The target is a beta-galactosidase trimerization domain-containing protein from Lachnospiraceae.

Target sequence: MLKLPGLLQPLTGVDVTEYSFIAPDEGKVYIDWDGVKVEAAVFNDLLQPLGADAKTVGTYISSYYKGCPGLIENRYGKGKVYYFGGAFTEETAKVFIEVLGIASPYKKIIEAPDECEIAVRSKNGKKYLFVLNYSKKPVTILLQQTLKNLYEDIEETGEIEIEPYGTRVYEIG

Starting minibinder sequence: MEVVARVRNLLPSDARVYPVRYRDGGDRRYYSLMLEFRNEDGDPVVIFATFVSDDDDDDDFEFSSSDVFRIPN

In silico complex, binder last:
């Protein structure tokens, strides 16, 4: 097992002092991140912030290491770097997306269920929104603005049903 | 498990994912990834996240220090 973060330590601002895998019968372990509980699954790294730019932003709230650092934020250049002491569950990932404001930059344009993939491409100063329904069932998306459907050459808004495995392409800005 | 795929569906299409290491636990391998993207204000954000490979894929990630230093400063 390579010691974390090794060569990445200047970027993370973190030393991993200890870790252990969570036994199946120990229950779930959480980290408190500014009042938001996030599951730290599978294993728990014990962290030590290194230097003036690294700070603890989350602490474990159970197990014998309650109160120990479990999430470190490091300022590196103009960016912020986060090291999380456990493995991500789907729920943990969703919390990170919401708290850090990482939600799709197109959330104000479209809401789509998890079965859909959303991608944006730019060409000649125009942006195009692609929506792909990866499921075998029809899905409903919500267009928050009136958008031009490039395949049908019409404008659409509101709730749009996409057939199984269907695709939509919209011009956006 | 499908956590990686679902998280990628929530990230901007230009987000970058870099493998940085792995650790073995039992019969499973857990990959630690560096996720690089920009927030709503255009500032760089990096997350070190560990994921479980649900399909027990034997593909090893290649690790390179140059790959892990391609973040905006």

Everything said here about structure and binding comes from computed predictions, not from measurements.

## Round 1: Gly25, Phe37 and Pro44

The starting binder, the first working design, received Gly25 to Pro, Phe37 to His and Pro44 to Ala. Gly25 had grazed the target's Phe21, and Phe37 had rested on its Ile102. Pro44 had lain against target Lys78 and Gly79, with a backbone hydrogen bond to Lys80.

Predicted binding was reduced, and the variant was dropped. It could not be placed reliably on the target, leaving the responsible substitution unknown.

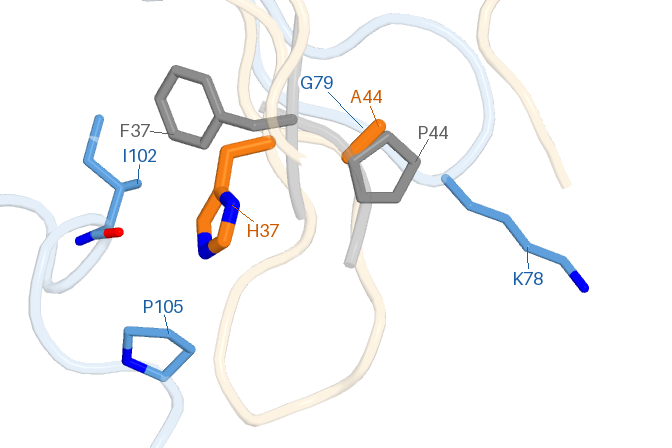
Pro44 to Ala and Phe37 to His near target Lys78, Gly79 and Ile102, with old side chains gray, new ones orange and target residues blue. Each close-up shows one of several predicted models, with close polar atoms joined by dashes; the text follows the consensus of the predictions, so the two can differ.

## Round 2: Met1, Ile47 and Phe69

Next came Met1 to Tyr, Ile47 to Phe and Phe69 to Leu. Met1 had no lasting contact, while Ile47 sat against the target's Phe88, Phe96 and Leu100, and Phe69 against its Leu8.

This set reduced predicted binding and was discarded. No dependable pose emerged; a rigid ring may have fitted poorly in the hydrophobic patch that held Ile47, though it was not tested alone.

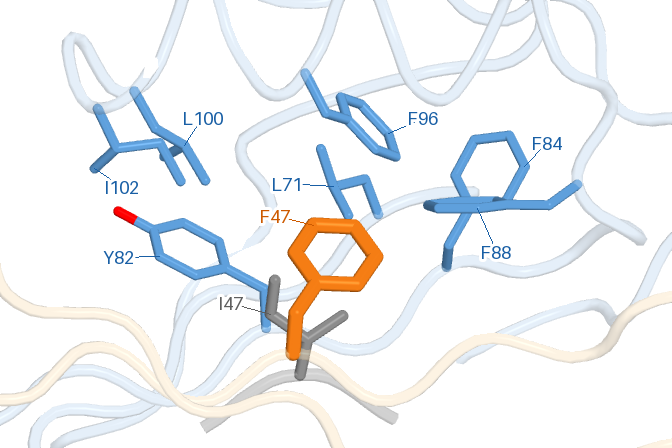
Ile47 to Phe among target Phe88, Phe96 and Leu100.

## Round 3: Asn39, Pro44 and Ser66

The substitutions were Asn39 to Ala, Pro44 to Gln and Ser66 to Glu. Asn39 had brushed target Leu100 and Gly101, Pro44 adjoined target Lys78 to Lys80, and Ser66 had no regular partner.

The working design stayed, as predicted binding was reduced and the variant's placement was uncertain. Proline restricts the backbone, so its removal may have loosened the strand that paired with the target.

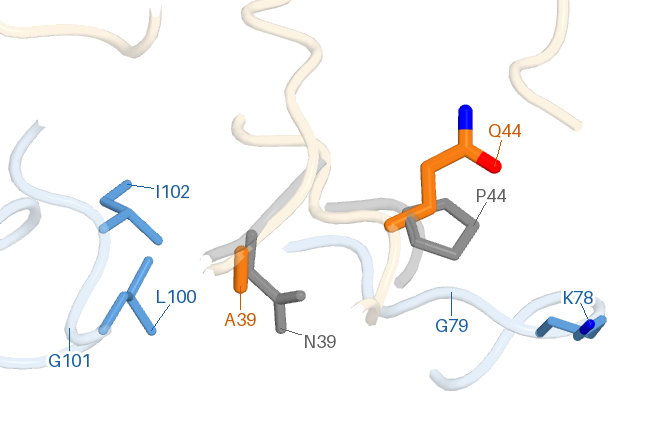
Pro44 to Gln and Asn39 to Ala beside target Lys78, Gly79, Leu100 and Gly101.

## Round 4: Asp24, Glu40 and Val52

This round combined Asp24 to Phe, Glu40 to Met and Val52 to Ile. The old residues had only skimmed the target's Phe21, Gly101 and Val42, respectively.

Predicted binding was essentially unchanged, and none was kept. Met40 reached target Pro105, Tyr106 and Val120, Ile52 met Val42, and Phe24 found no partner. The binder's Arg6 lost its salt bridge to target Glu90, perhaps offsetting the added hydrophobic contact.

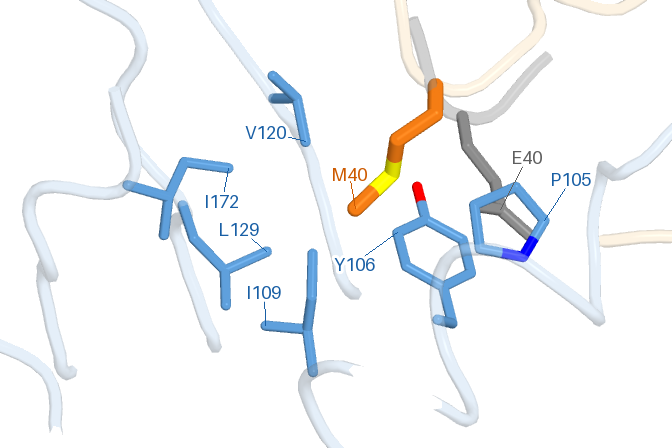
Glu40 to Met near target Pro105, Tyr106 and Val120, with the old binder overlaid on the new pose.

## Round 5: Asp43

The lone substitution was Asp43 to Glu, at a binder residue in marginal contact with target Lys78.

It left predicted binding about the same and was not adopted. The longer acid found no steady partner, which suggested that extra reach was of little use in this pose.

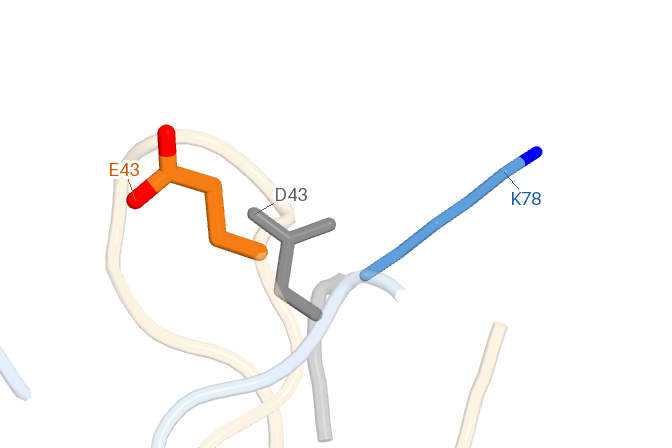
Asp43 to Glu beside target Lys78.

## Round 6: Glu40

Glu40 to Arg reversed the charge of a binder loop residue that had grazed target Gly101.

Predicted binding improved, and this became the working design. Arg40 lay against Gly101 and hydrogen-bonded to its backbone. Arginine can donate hydrogen bonds to backbone carbonyls, which glutamate and methionine side chains cannot, and this probably helped. Elsewhere, the binder's Arg21 gained a hydrogen bond to the backbone of target Lys3, while its Arg23 lost a salt bridge to target Asp45.

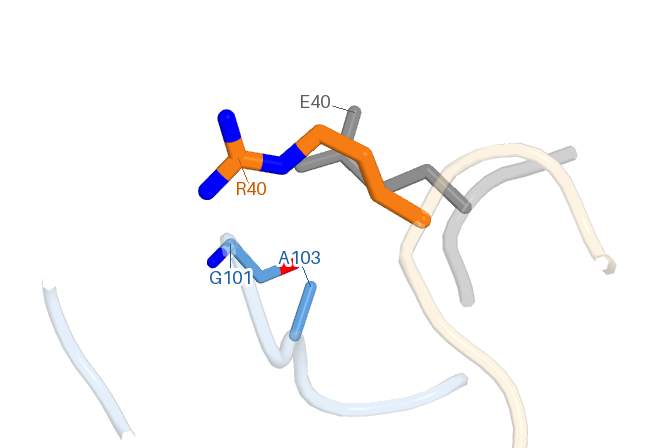
Glu40 to Arg near target Gly101 and Ala103.

## Round 7: Leu11, Ile47 and Phe48

The binder received Leu11 to Asn, Ile47 to Asn and Phe48 to Met. Its Leu11 had lightly touched target Ile102 and Pro105, and Ile47 had contacted Phe96 and Leu100. Phe48 had nestled among the target's Leu4, Leu11, Thr12, Val81 and Tyr83, with a backbone bond to Tyr82.

Predicted binding was sharply reduced, and the variant, which had no trustworthy pose, was abandoned. A polar amide at 47 and a lost ring at 48 plausibly undermined neighboring hydrophobic contacts.

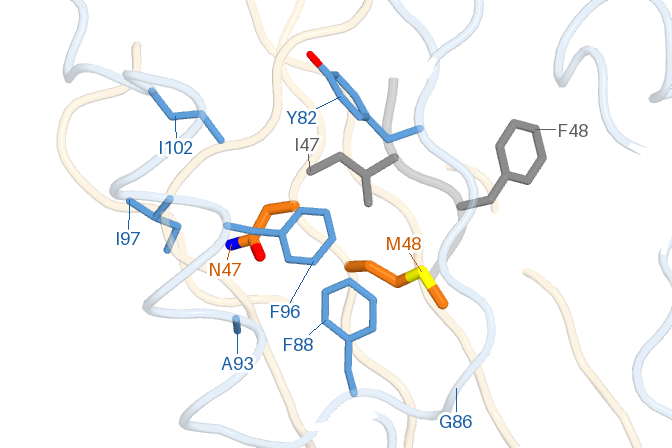
Phe48 to Met and Ile47 to Asn with target Tyr82, Phe88 and Phe96, the variant overlaid on the earlier pose.

## Round 8: Met34, Val46 and Phe48

Here the substitutions were Met34 to Ile, Val46 to Ile and Phe48 to Leu. Met34 had brushed target Leu11, and Val46 had touched Val81 while pairing with the Lys80 and Tyr82 backbones. Phe48 occupied the hydrophobic site beside target Tyr83.

A large reduction in predicted binding ruled the set out, and its placement was unresolved. Like methionine, leucine may have been unable to replace the broad ring at 48, although neither was tried alone.

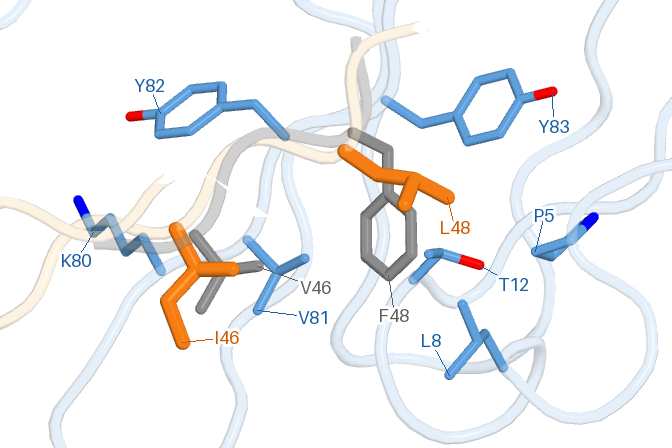
Phe48 to Leu and Val46 to Ile near target Leu8, Thr12, Val81 and Tyr83.

## Round 9: Gly25, Asn39 and Val45

Gly25 to Glu, Asn39 to Asp and Val45 to Thr were made together. Gly25 had no steady contact, Asn39 skimmed target Leu100 and Gly101, and Val45 leaned on target Tyr82.

With predicted binding improved, all three entered the working design. Thr45, similar to valine in shape, kept the Tyr82 contact, Glu25 grazed target Met1, and Asp39 had no stable partner. The binder's Leu10 and Ile47 gained contacts with target Lys94 and Tyr82, respectively. These small shifts did not clearly explain the gain.

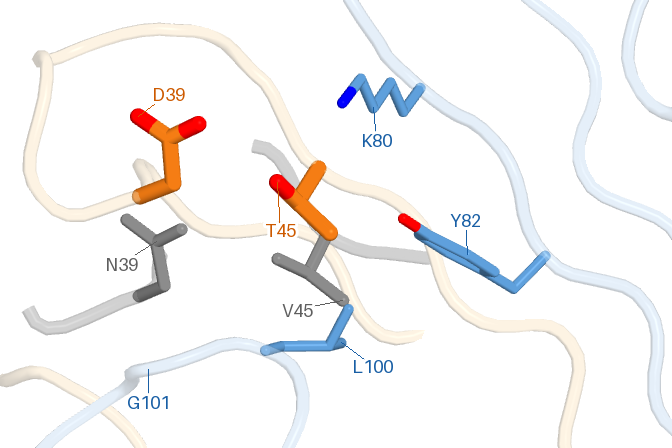
Val45 to Thr and Asn39 to Asp near target Lys80, Tyr82, Leu100 and Gly101.

## Round 10: Pro12, Ser32 and Ile47

This variant carried Pro12 to Gly, Ser32 to Arg and Ile47 to Tyr. Pro12 had rested on target Ile102, Ser32 had just reached Leu4, and Ile47 had sat among Tyr82, Phe88, Phe96 and Leu100.

Predicted binding was greatly reduced, so nothing was retained. No reliable pose was found. Tyrosine may have crowded the site at 47, though a more flexible loop at 12 or a bulky charge at 32 could also have contributed.

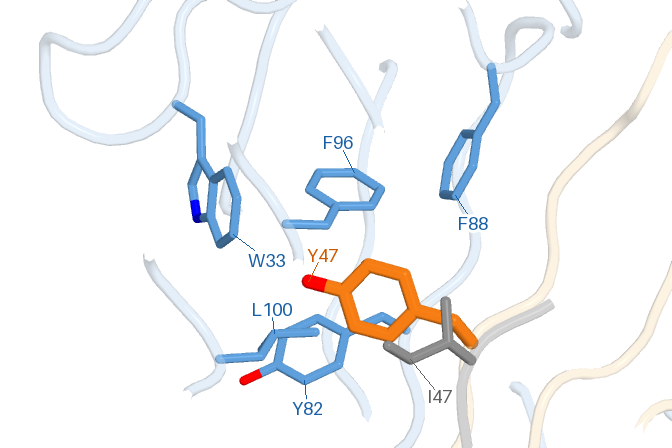
Ile47 to Tyr among target Tyr82, Phe88, Phe96 and Leu100.

## Round 11: Leu11

Leu11 to Met altered a binder loop residue lying against target Ile97.

The substitution reduced predicted binding and was set aside. Met11 still touched Ile97, and the binder gained backbone bonds to target Ala103, but its Leu10 lost contact with target Lys94. The contacts gave no clear reason; methionine's greater flexibility was one possibility.

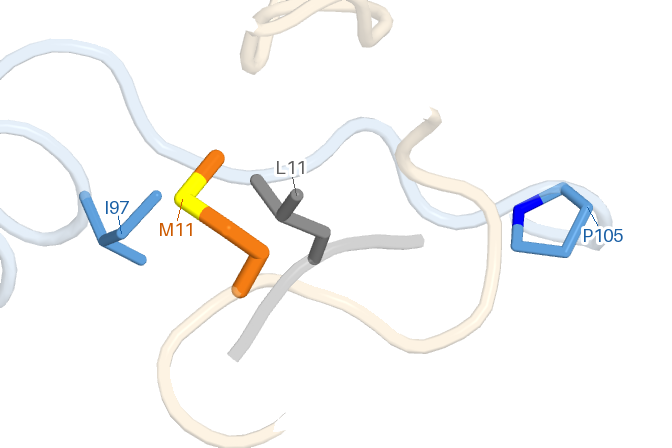
Leu11 to Met near target Ile97 and Pro105.

## Round 12: Tyr30, Pro44 and Ala49

The round joined Tyr30 to Trp, Pro44 to Gln and Ala49 to Val. Tyr30 had lightly contacted target Phe21, Val42 and Phe43. Pro44 had touched target Gly79 and bonded to the Lys80 backbone, and Ala49 had faced Phe88.

Predicted binding was much reduced, with no credible placement, and the working design stood. Added bulk at 30 or 49 may have compounded the loss of the proline.

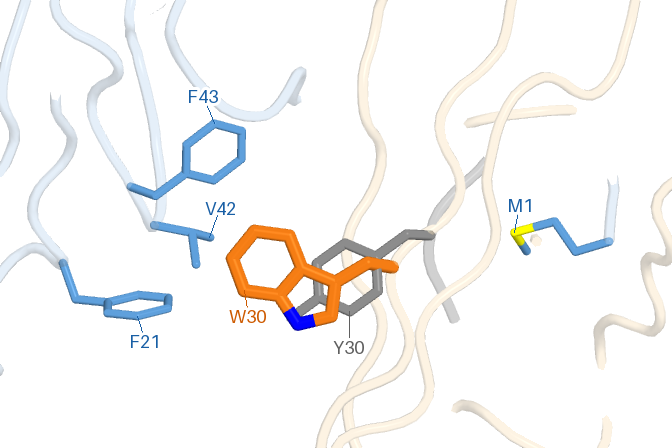
Tyr30 to Trp beside target Phe21, Val42 and Phe43.

## Round 13: Asn9, Asp43 and Val46

The substitutions were Asn9 to Lys, Asp43 to Trp and Val46 to Ile. Asn9 had grazed target Tyr106 and Ile118, and Asp43 had grazed Lys78. Val46 contacted target Val81 and paired with Lys80 and Tyr82.

The combination was dropped because predicted binding was reduced. Lys9 brushed target Asp114 and Cys116, Trp43 lay on Lys78, and Ile46 kept valine's contacts while adding target Leu11. The contacts did not account for the loss.

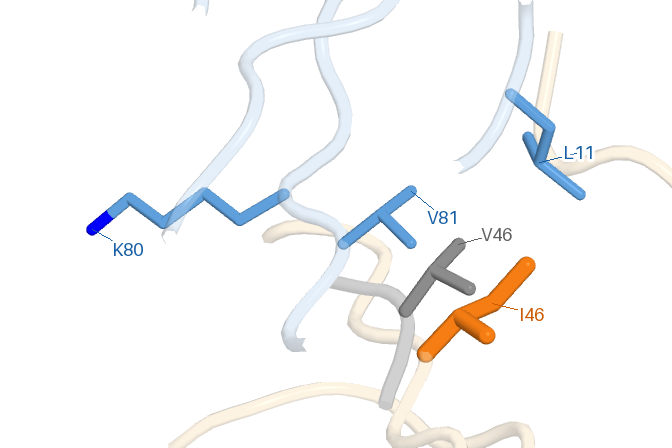
Val46 to Ile near target Leu11, Lys80 and Val81.

## Round 14: Met34, Pro44 and Phe63

Met34 to Leu and Pro44 to Gln accompanied Phe63 to Val. Met34 had skimmed target Leu11, Pro44 had met Gly79 and Lys80, and Phe63 had no lasting contact.

Predicted binding was reduced, and these were not kept. Gln44 preserved the Lys80 backbone bond but lost Gly79. The binder shifted, and its Phe48 left target Leu11, Thr12 and Val81. Losing the proline may have unsettled the strand, though the other substitutions could have altered the binder's fold.

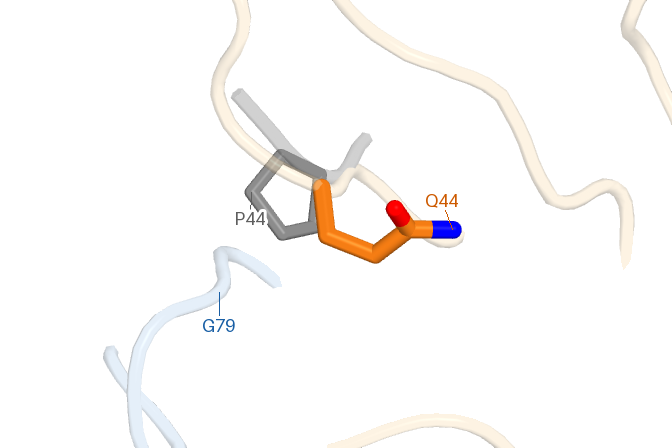
Pro44 to Gln beside target Gly79, with the old binder overlaid on the new pose.

## Round 15: Arg23, Arg38 and Asp43

This round brought Arg23 to Tyr, Arg38 to Tyr and Asp43 to Glu. Arg23 had touched target Leu2, Arg38 had no steady partner, and Asp43 had brushed target Lys78.

Predicted binding was greatly improved, making this the working design. In a shifted pose, Tyr23 contacted target Met1 and Leu2, Tyr38 formed a backbone bond with Ala103, and Glu43 made salt bridges with Arg75 and Lys80. The binder's Arg8 gained a salt bridge to target Glu117, and its Ser13 a backbone bond to Ile118. Since Glu43 alone had made no difference in round 5, any benefit from it probably depended on the other substitutions or the new pose.

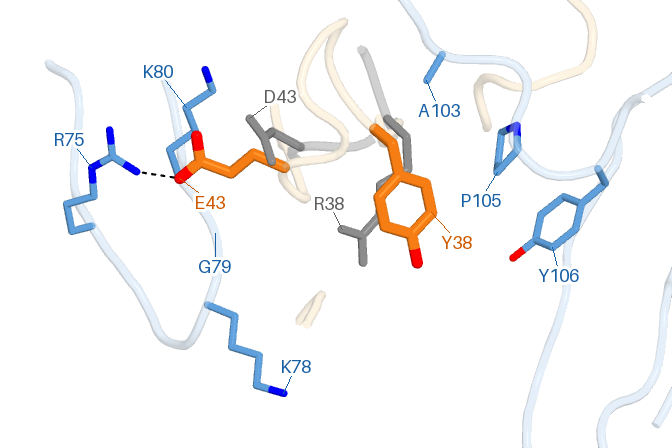
Asp43 to Glu and Arg38 to Tyr near target Arg75, Lys80 and Ala103, with the old binder overlaid on the new pose.

## Round 16: Tyr30

Tyr30 to Glu replaced a binder ring now settled against target Phe21, Val42 and Phe43.

Predicted binding was reduced, so tyrosine stayed. Glu30 made no stable contact, the pose moved, and the binder's Arg8 and Ser13 lost their new bonds. A charged carboxylate probably suited this hydrophobic patch poorly.

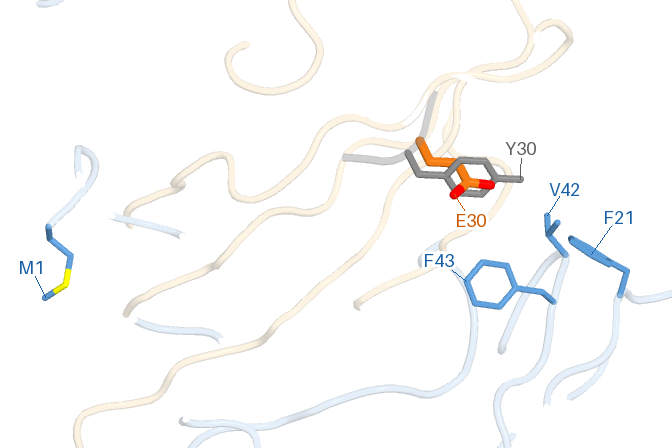
Tyr30 to Glu beside target Phe21, Val42 and Phe43.

## Round 17: Pro72

Pro72 to Asp changed a binder loop residue with no regular target contact.

Predicted binding was practically unchanged, and the substitution was not carried forward. Asp72 also stayed clear of the target, which probably explained the result, although the binder's Arg16 gained a salt bridge to target Glu117.

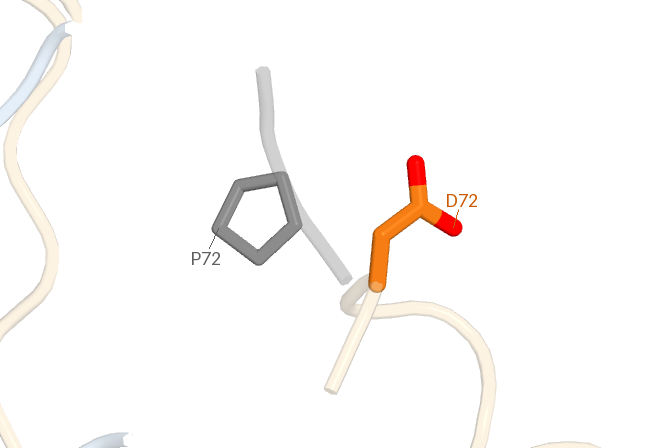
Pro72 to Asp, with the old binder overlaid on the new pose and no target residue close enough to draw.

## What the predictions favor

The best design came from round 15, with a confidently modelled interface and predicted binding greatly improved over the start. It carried Arg23 to Tyr, Gly25 to Glu, Arg38 to Tyr, Asn39 to Asp, Glu40 to Arg, Asp43 to Glu and Val45 to Thr.

Final sequence: MEVVARVRNLLPSDARVYPVRYYDEGDRRYYSLMLEFYDRDGEPTVIFATFVSDDDDDDDFEFSSSDVFRIPN

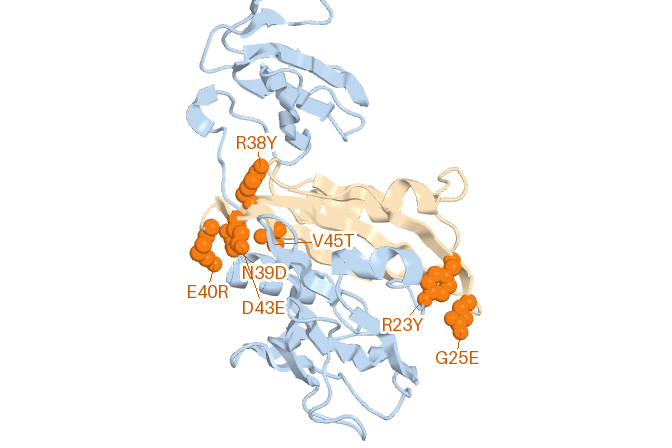
The final complex, with the target pale blue, the binder pale orange and side chains that differ from the start as orange spheres.

The predictions favored a binder strand, residues 44 to 50, making backbone bonds with target Lys80, Tyr82 and Phe88. Along it they favored proline at 44, valine at 46, isoleucine at 47 against target Tyr82, Phe88 and Phe96, and phenylalanine at 48 against target Leu8, Leu11, Thr12, Val81 and Tyr83. Every variant replacing one of these had reduced predicted binding, though always with other substitutions present.

Around that strand, single substitutions supported arginine at binder position 40 for the target backbone near Gly101, tyrosine at 30 for target Phe21, Val42 and Phe43, and leucine at 11 for target Ile97. The best model also placed acids at binder positions 39 and 43 by target Lys80, the latter reaching Arg75 too, Tyr23 against target Met1 and Leu2, and Arg8 by target Glu117. The changes to avoid, on these predictions, were a negative charge at 30, methionine at 11, an aromatic or polar residue at 47, and loss of the proline at 44 or the ring at 48.